# Fitting a nanobody to a pyridoxamine 5'-phosphate oxidase domain

A phenylalanine sits on one of this target's strands, in a site otherwise rich in threonines and charged loop residues. The target is a pyridoxamine 5'-phosphate oxidase N-terminal domain-containing protein from Actinomycetes, and the binder is a 121-residue nanobody. All structures and outcomes here are computed, and none has been confirmed by experiment.

Target sequence: MTDIQSVQTVPSFDVLAGADCVLLTTFRRDGTAVATPLAHVVEDGVVYVSTMADSGKVKRLRRDATVTIANCTLRGKPTGPTYHGVATVLSGEEGERAIRRTEVKHWVNRPIHFYQRRLRRRVVVGLAIRPAPLS

Starting nanobody: QVQLVESGGGLVQAGGSLRLSCAASGFIFGILFTHWYRQAPGKEREWVAAISAVTGRTHYADSVKGRFTISRDNAKNTVYLQMNSLKPEDTAVYYCNVNPFASGGGIGHYWGQGTQVTVSA

Co-folded model of the target and the binder:
């Protein structure tokens, strides 16, 4: 009988802190899943990542913040349980702080963000990913 | 096993209204979205509307926006599609579909049997 306990809401995403990447899945209107491995940092139970404002994932999240999230390898293979979450596209000081948090843990993000912002004139945004409420 | 039963279809004159229901039974877990699709004779299946079990947000195809409303009654484990201002072009078999999160990282799709909606001119 099942089971579905492996896909639970948790009070905090501190459980995702033990790896360098998460597999973040966002959804198109028709339910099609689009999974992206992202370097992440966990702070106070919240997962933070950076991405481009013009990316498909941000477009999907602005429409509906529903996501799933799991620790994964660099190639995107899940290495632990998958959780329901809500991903918020951050703005202002909160967004800049999230981007800096990712740069502290993942120093390679510093030259990447510089290139994207200064040379390609693109906007980098932070996402805050929190556990979904119990359904 | 999730089982979905659509109901509420029928024959209606243009300009009329119908309310479709999708009742889910069996073991239900990790549902992310419930969708309505439709398929007219000789055409490919078309996405119509969705509701997120996580955020509660509703989403609609452009062809039905403003006329159709999707909603969910968690106590009855049922999703509804209220269809107003119906047009002959809305004639189709309507299917509900759930996108539950499956253990092990996969997301499966479950479909109902469909309910016929016919809109006469």
């Amino acid at each position: 009988m099942t089971d579905i306990q492996s896909v639970q809401t948790v009070p905090s995403f501190d459980v995702l802190a033990g790896a360098d990447c998460v597999l973040l899945t966002t959804f198109r209107r028709d339910g099609t899943a689009v999974a992206t491995p992202l370097a992440h940092v966990v702070e106070d139970g919240v997962v933070y990542v950076s991405t481009m404002a013009d990316s498909g994932k941000v477009k999907r999240l602005r429409r509906d913040a529903t996501v799933t999230i799991a620790n994964c390898t660099l190639r995107g293979k899940p290495t632990g349980p998958t959780y329901h979450g809500v991903a918020t596209v951050l703005s202002g000081e909160e967004g800049e702080r999230a981007i800096r948090r990712t740069e502290v843990k993942h120093w390679v993000n510093r030259p990447i963000h510089f290139y994207q912002r200064r040379l390609r004139r693109r906007v980098v945004v932070g996402l805050a990913i929190r556990p979904a409420p119990l359904s | 096993q999730v089982q979905l039963v659509e109901s509420g279809g029928g024959l209606v004159q243009a300009g009329g209204s119908l309310r479709l229901s999708c009742a889910a039974s069996g073991f239900i877990f990790g549902i992310l979205f419930t969708h309505w699709y439709r398929q007219a004779p000789g055409k490919e299946r078309e996405w119509v509307a969705a509701i997120s079990a996580v955020t509660g947000r509703t989403h609609y195809a452009d062809s039905v926006k403003g006329r159709f409303t999707i909603s969910r009654d968690n106590a009855k484990n049922t999703v509804y599609l209220q269809m107003n201002s119906l047009k002959p072009e809305d004639t189709a078999v309507y299917y509900c579909n759930v996108n539950p999160f499956a253990s092990g990282g996969g997301i499966g799709h479950y479909w109902g049997q469909g309910t016929q909606v016919t809109v006469s001119a």

Numbering runs sequentially along each chain, without an antibody numbering scheme. Every mutation is in the nanobody, and each mutant is built on and compared with the best design so far.

## N99Q

Asn99, in CDR3, hydrogen-bonds to the backbone of target Gly31. Might the N99Q mutant be expected to bind more poorly?

Prediction: No; it should bind better, and N99Q is carried forward. Gln99 keeps the hydrogen bond and also packs against target Gly31, as binder Phe33 now does. The longer amide probably fits more snugly, enough to outweigh the loss of binder Tyr37's bond to target Asp30 and Phe33's contact with target Asp64.

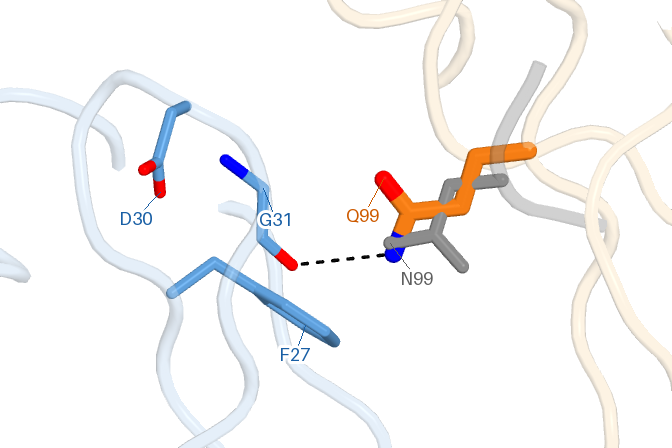
N99Q near target Phe27, Asp30 and Gly31, with the old side chain gray, the new one orange and target residues blue. Throughout, dashed lines are the polar contacts of just the one model drawn; the text goes by what most predictions agree on, which may be fewer bonds.

## H59Y

His59, in CDR2, lies against target Arg29, Arg63 and Asp64 and hydrogen-bonds to the aspartate. Does H59Y render the nanobody less effective at binding?

Prediction: Yes, far less effective, with no reliable docking arrangement. Tyrosine is longer and lacks the ring nitrogens, so it may be unable to reproduce the bond in this space.

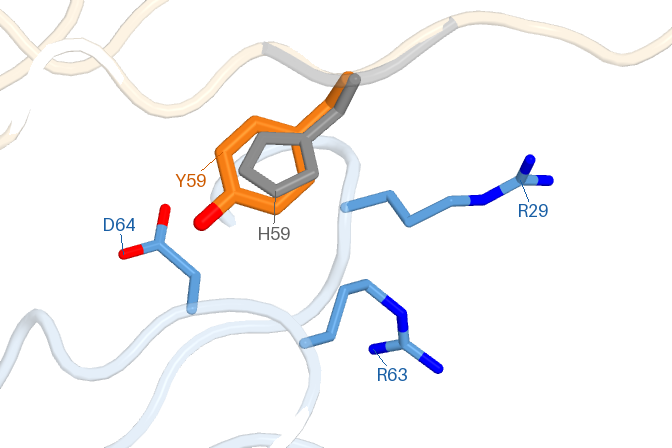
H59Y laid onto the earlier pose, with target Arg29, Arg63 and Asp64.

## F29S/F101I

Phe29, in CDR1, touches target Ser6, while Phe101, in CDR3, rests on target Val7, Thr68, Thr82 and His84. Up, down or flat: how does F29S/F101I affect binding?

Prediction: Up, and both mutations are kept. Ser29 touches target Val7, and Ile101 retains Thr68, Thr82 and His84. Binder Ile107 reaches target Phe27 and the Tyr37 and Phe33 contacts lost with N99Q return, though Phe33 leaves target Gly31 and binder Thr55 loses a bond to target Thr66. Smaller side chains may let the loops settle, but neither mutation can be credited alone.

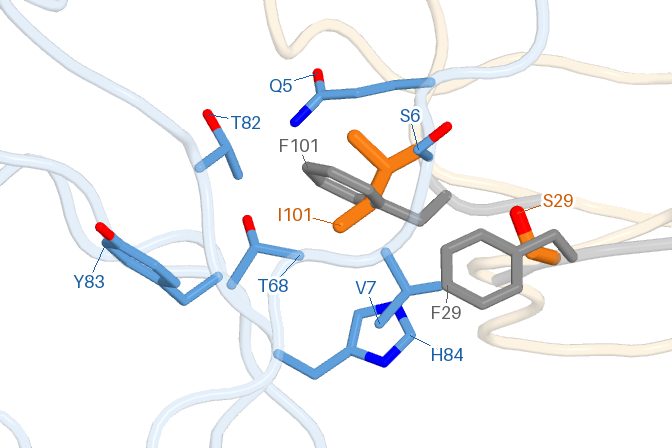
F29S/F101I with target Gln5, Ser6, Val7, Thr68, Thr82, Tyr83 and His84.

## F33H

Phe33, in CDR1, contacts target Phe27, Asp64 and Thr66. Should F33H be considered a downgrade from the best design so far?

Prediction: Yes, a large one, and the complex can no longer be modelled with confidence. Histidine is smaller and more polar, so it probably covers the target's phenyl ring and threonine methyl group less well.

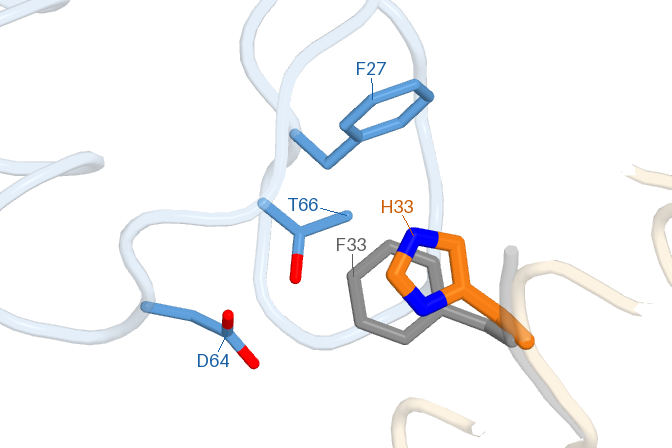
F33H laid onto the earlier pose, with target Phe27, Asp64 and Thr66.

## T55D/A102S

Thr55, in CDR2, hydrogen-bonds to target Asp64 and touches Ala65 and Thr66. Ala102, in CDR3, has no consistent partner. Would T55D/A102S hurt the nanobody's grip?

Prediction: Yes, it would weaken binding greatly, leaving the placement uncertain. Repulsion between the new aspartate and target Asp64 is a plausible cause, although A102S may contribute.

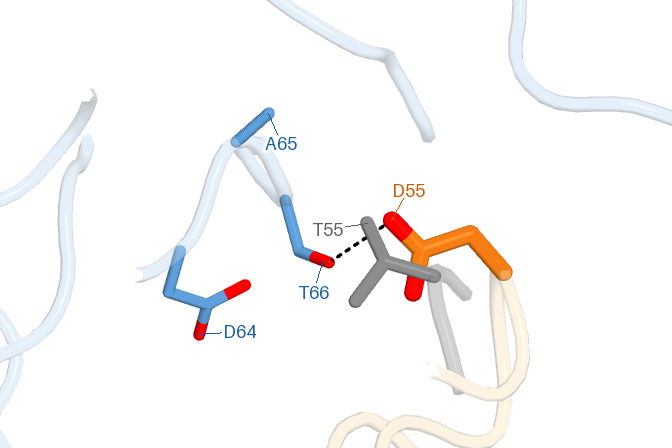
T55D with target Asp64, Ala65 and Thr66.

## I101Y

Ile101 sits against target Thr68, Thr82 and His84. How is binding affected by I101Y?

Prediction: It isn't, really, so isoleucine stays. Tyr101 trades those partners for target Val7, while binder Ser29, Phe33 and Tyr37 each give up a contact. These losses do not explain the even result, but the position seems to tolerate a ring.

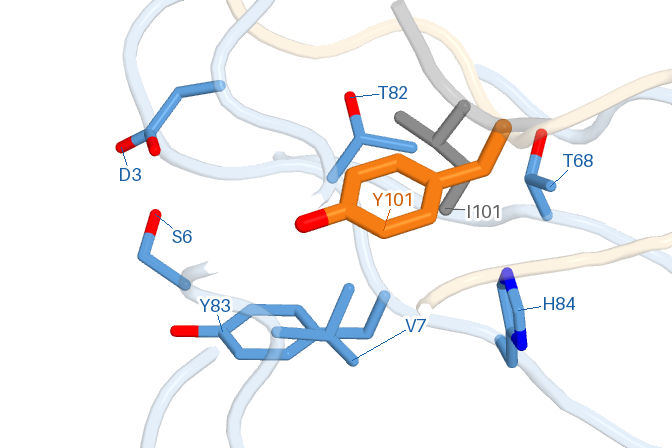
I101Y with target Asp3, Ser6, Val7, Thr68, Thr82, Tyr83 and His84.

## A50F/V54L

In CDR2, Ala50 only grazes target Arg29, and Val54 leans on target Thr66. Might A50F/V54L be expected to bind more poorly?

Prediction: Yes, much poorer binding is expected, and no dependable pose emerges. Both mutations add bulk and could crowd the interface, but their effects cannot be separated.

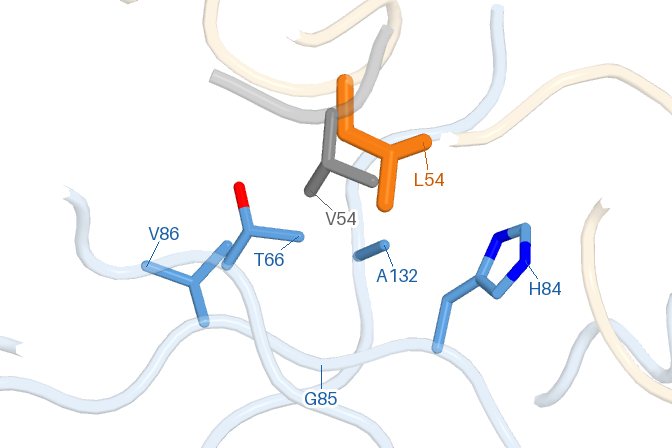
V54L laid onto the earlier pose, with target Thr66, His84, Gly85, Val86 and Ala132.

## L32H

Leu32, in CDR1, nestles among target Phe27, Thr68 and His84. Does L32H make the nanobody a less effective binder?

Prediction: Yes, far less effective, and its position on the target becomes doubtful. A rigid, polar ring is probably a poor substitute for leucine's branched hydrocarbon between these side chains.

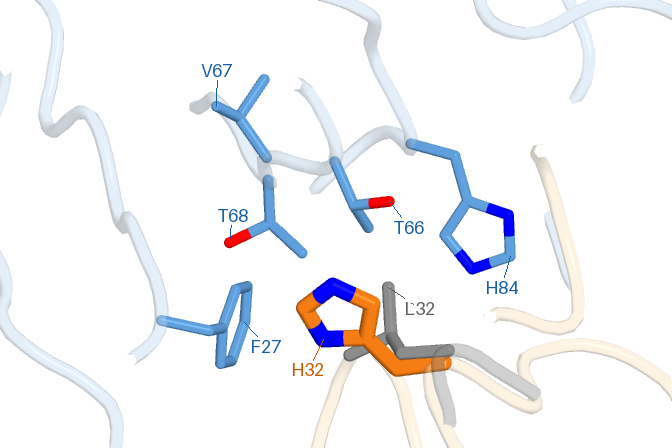
L32H laid onto the earlier pose, with target Phe27, Thr66, Val67, Thr68 and His84.

## R57Q/I101F

Arg57, in CDR2, hydrogen-bonds to the backbone of target Arg63 and lies against Asp64. Ile101 touches target Thr68, Thr82 and His84. Does R57Q/I101F send binding up, down or leave it flat?

Prediction: Down, so neither mutation is kept. Gln57 preserves arginine's contacts and adds a bond to the target's Ala65 backbone, while Phe101 touches only target Val7 and Thr68. Losing a positive charge beside target Asp64 may matter, as may the altered packing at 101.

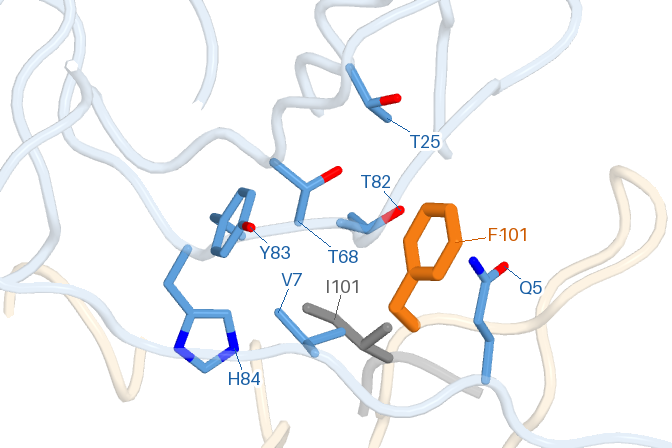
I101F with target Gln5, Val7, Thr25, Thr68, Thr82, Tyr83 and His84.

## S52R/Y110F

Ser52, in CDR2, hydrogen-bonds to target Thr66, and Tyr110, in CDR3, rests on target Ile4. Does S52R/Y110F count as a downgrade?

Prediction: Yes, a steep one, with no trustworthy model of the complex. Arginine may be too large for serine's place, though the loss of the tyrosine hydroxyl cannot be ruled out as a cause.

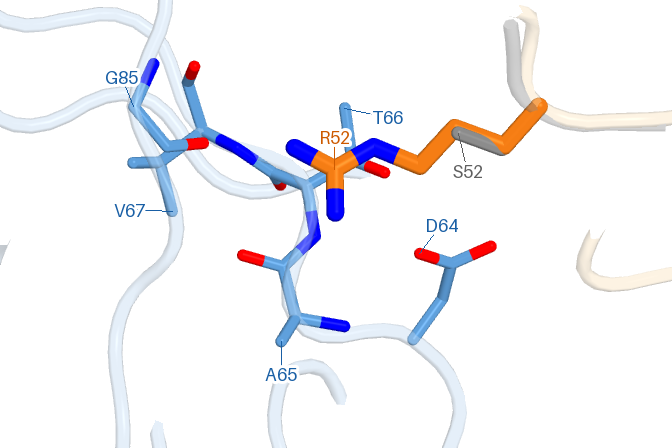
S52R laid onto the earlier pose, with target Asp64, Ala65, Thr66, Val67 and Gly85.

## I28L

Ile28, in CDR1, just brushes target Ile4. Would I28L loosen the nanobody's hold?

Prediction: No, binding should hold steady, and isoleucine is retained. Leu28 has no lasting target contact. Binder Val54 gains target His84 while binder Ser29 loses target Val7. A conservative swap at the rim probably has little to disturb.

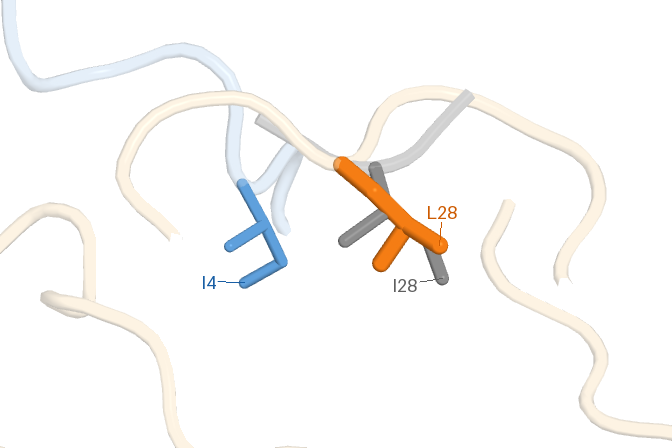
I28L with target Ile4.

## L32F/R57W

Leu32 contacts target Phe27, Thr68 and His84, and Arg57 meets target Arg63 and Asp64. What does L32F/R57W do to binding?

Prediction: It harms it badly, and the docking is unresolved. Phenylalanine may overfill leucine's space, and tryptophan replaces a flexible, charged chain with a broad ring. Either could be responsible.

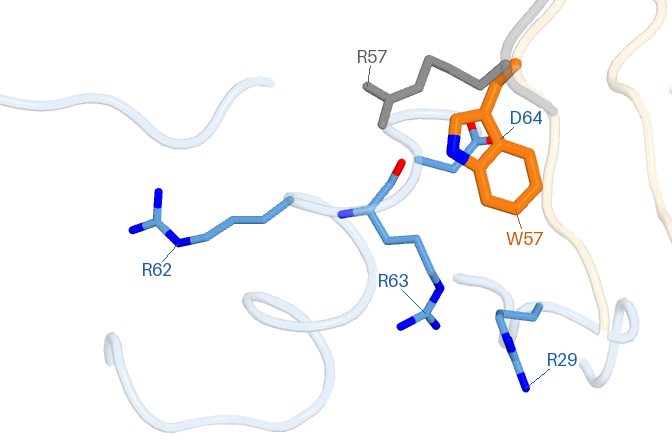
R57W laid onto the earlier pose, with target Arg29, Arg62, Arg63 and Asp64.

## H59A

His59 hydrogen-bonds to target Asp64 and also touches Arg29 and Arg63. Might the H59A mutant be expected to bind more poorly?

Prediction: Yes, far more poorly, with no convincing pose. Alanine removes both the ring and its hydrogen bond. Since the larger tyrosine also fares badly, this spot appears to need histidine's particular size and polarity.

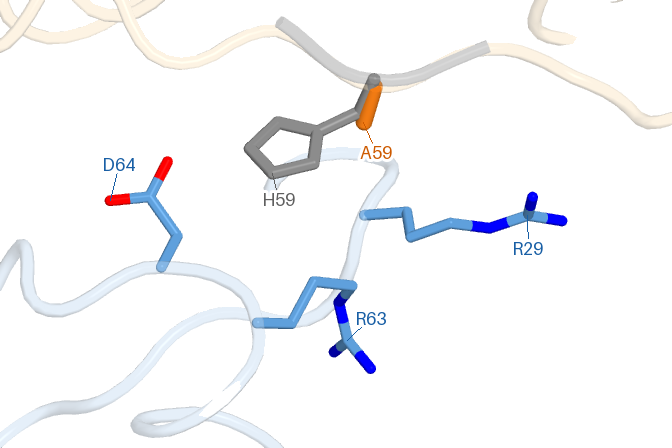
H59A laid onto the earlier pose, with target Arg29, Arg63 and Asp64.

## Q99L

Gln99 packs against target Gly31 and hydrogen-bonds to its backbone. Does Q99L render the nanobody less effective at binding?

Prediction: Yes, much less effective. Leu99 still touches target Gly31 and adds Phe27, but it cannot make the hydrogen bond that both asparagine and glutamine supply. That bond seems to be worth more than extra nonpolar contact.

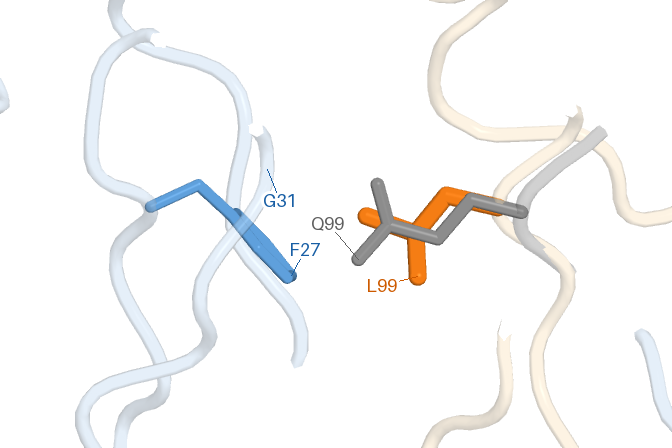
Q99L with target Phe27 and Gly31.

## S52D

Ser52 shares a hydrogen bond with target Thr66. Up, down or flat: where does S52D take binding?

Prediction: Sharply down, and the nanobody finds no assured placement. Aspartate is larger than serine and brings negative charge near target Asp64. Together with the arginine-bearing mutant, this suggests a spot suited to a small, neutral hydroxyl.

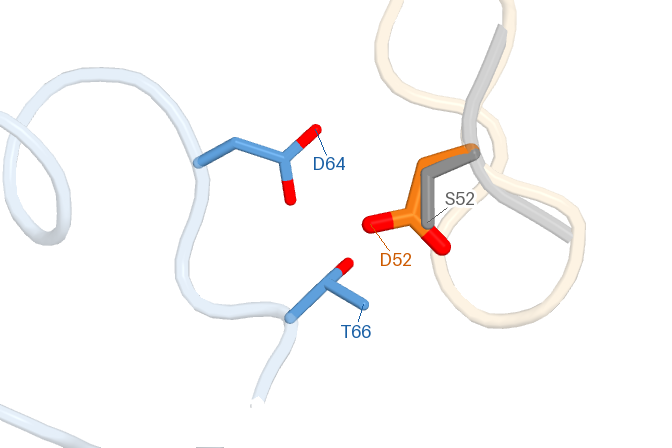
S52D laid onto the earlier pose, with target Asp64 and Thr66.

## L32M/S103M

Leu32 lies against target Phe27, Thr68 and His84, and Ser103, in CDR3, touches target Asp3. Should L32M/S103M be considered a downgrade?

Prediction: Yes, a downgrade. Met32 keeps leucine's partners, whereas Met103 leaves target Asp3 and only skims Ser6 and Thr82. Binder Ser29, Phe33 and Tyr37 lose contacts, but they also do so in the neutral I101Y mutant. The cause is unclear and could lie with either methionine.

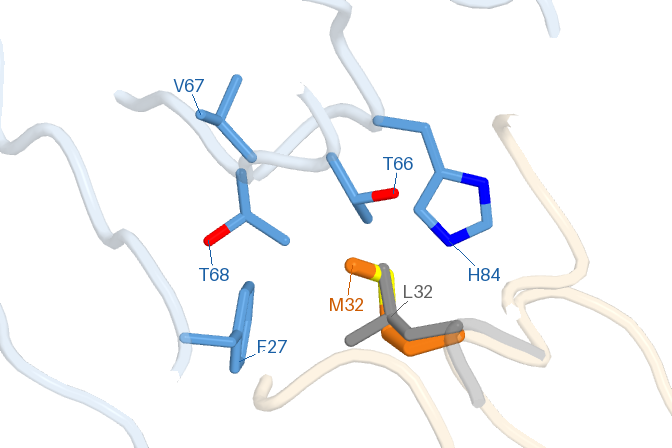
L32M with target Phe27, Thr66, Val67, Thr68 and His84.

## P100K

Pro100, in CDR3, makes no regular contact with the target. Would P100K hurt the nanobody's grip?

Prediction: No, it would improve it, and P100K is kept. Lys100 has no regular partner either, but binder Ile101 gains target Gln8 and binder Val54 gains target His84, while Tyr37 loses its bond to target Asp30. The effect is probably indirect: removing proline may free the loop to sit better.

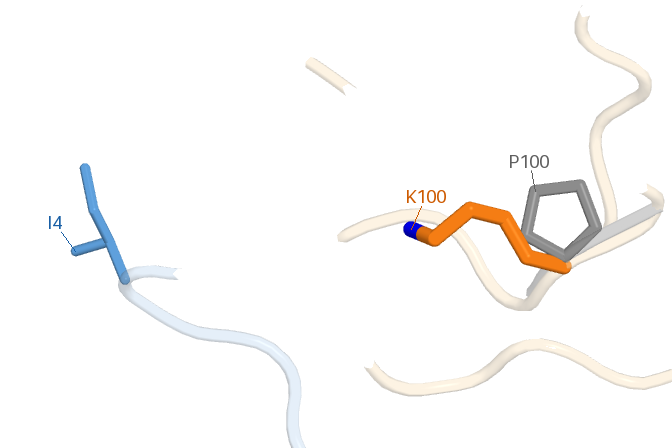
P100K with target Ile4.

## F29S/N99Q/P100K/F101I

The best design overall carries these four mutations. It is predicted to bind far better than the starting nanobody, with a confidently modelled interface.

Final nanobody: QVQLVESGGGLVQAGGSLRLSCAASGFISGILFTHWYRQAPGKEREWVAAISAVTGRTHYADSVKGRFTISRDNAKNTVYLQMNSLKPEDTAVYYCNVQKIASGGGIGHYWGQGTQVTVSA

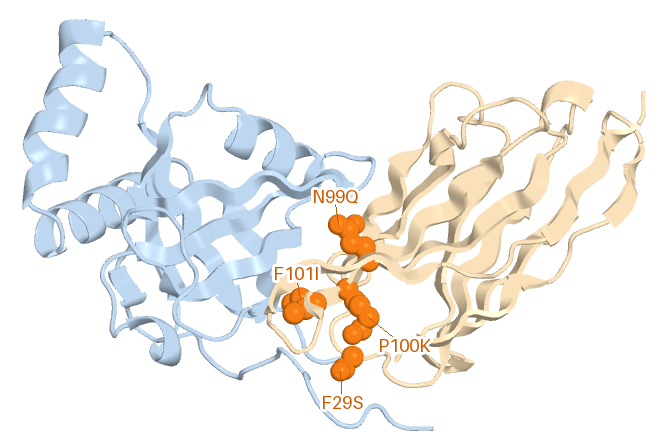
The whole final complex, with the target pale blue, the nanobody pale orange and side chains that differ from the start as orange spheres.

## What this target wants

The predictions favor nonpolar side chains on the target's strands: binder Leu32 against Thr68 and His84, and binder Phe33 against Phe27 and Thr66. Histidine suits neither position. Binder Ile101 extends this patch, though tyrosine does about as well.

Beside that patch, they favor well-fitted hydrogen bonds. Binder Ser52 offers a small hydroxyl to target Thr66, and binder His59 and Thr55 engage target Asp64, with the evidence clearest for His59. Binder position 99 needs an amide, preferably glutamine, for the target's Gly31 backbone.

The modelled results argue against negative charge near target Asp64, added bulk in CDR2, and trading the hydrogen bond at 99 for nonpolar contact. The room for change lies mainly at binder positions 28, 29 and 99 to 101, where even a residue with no steady target contact can improve predicted binding.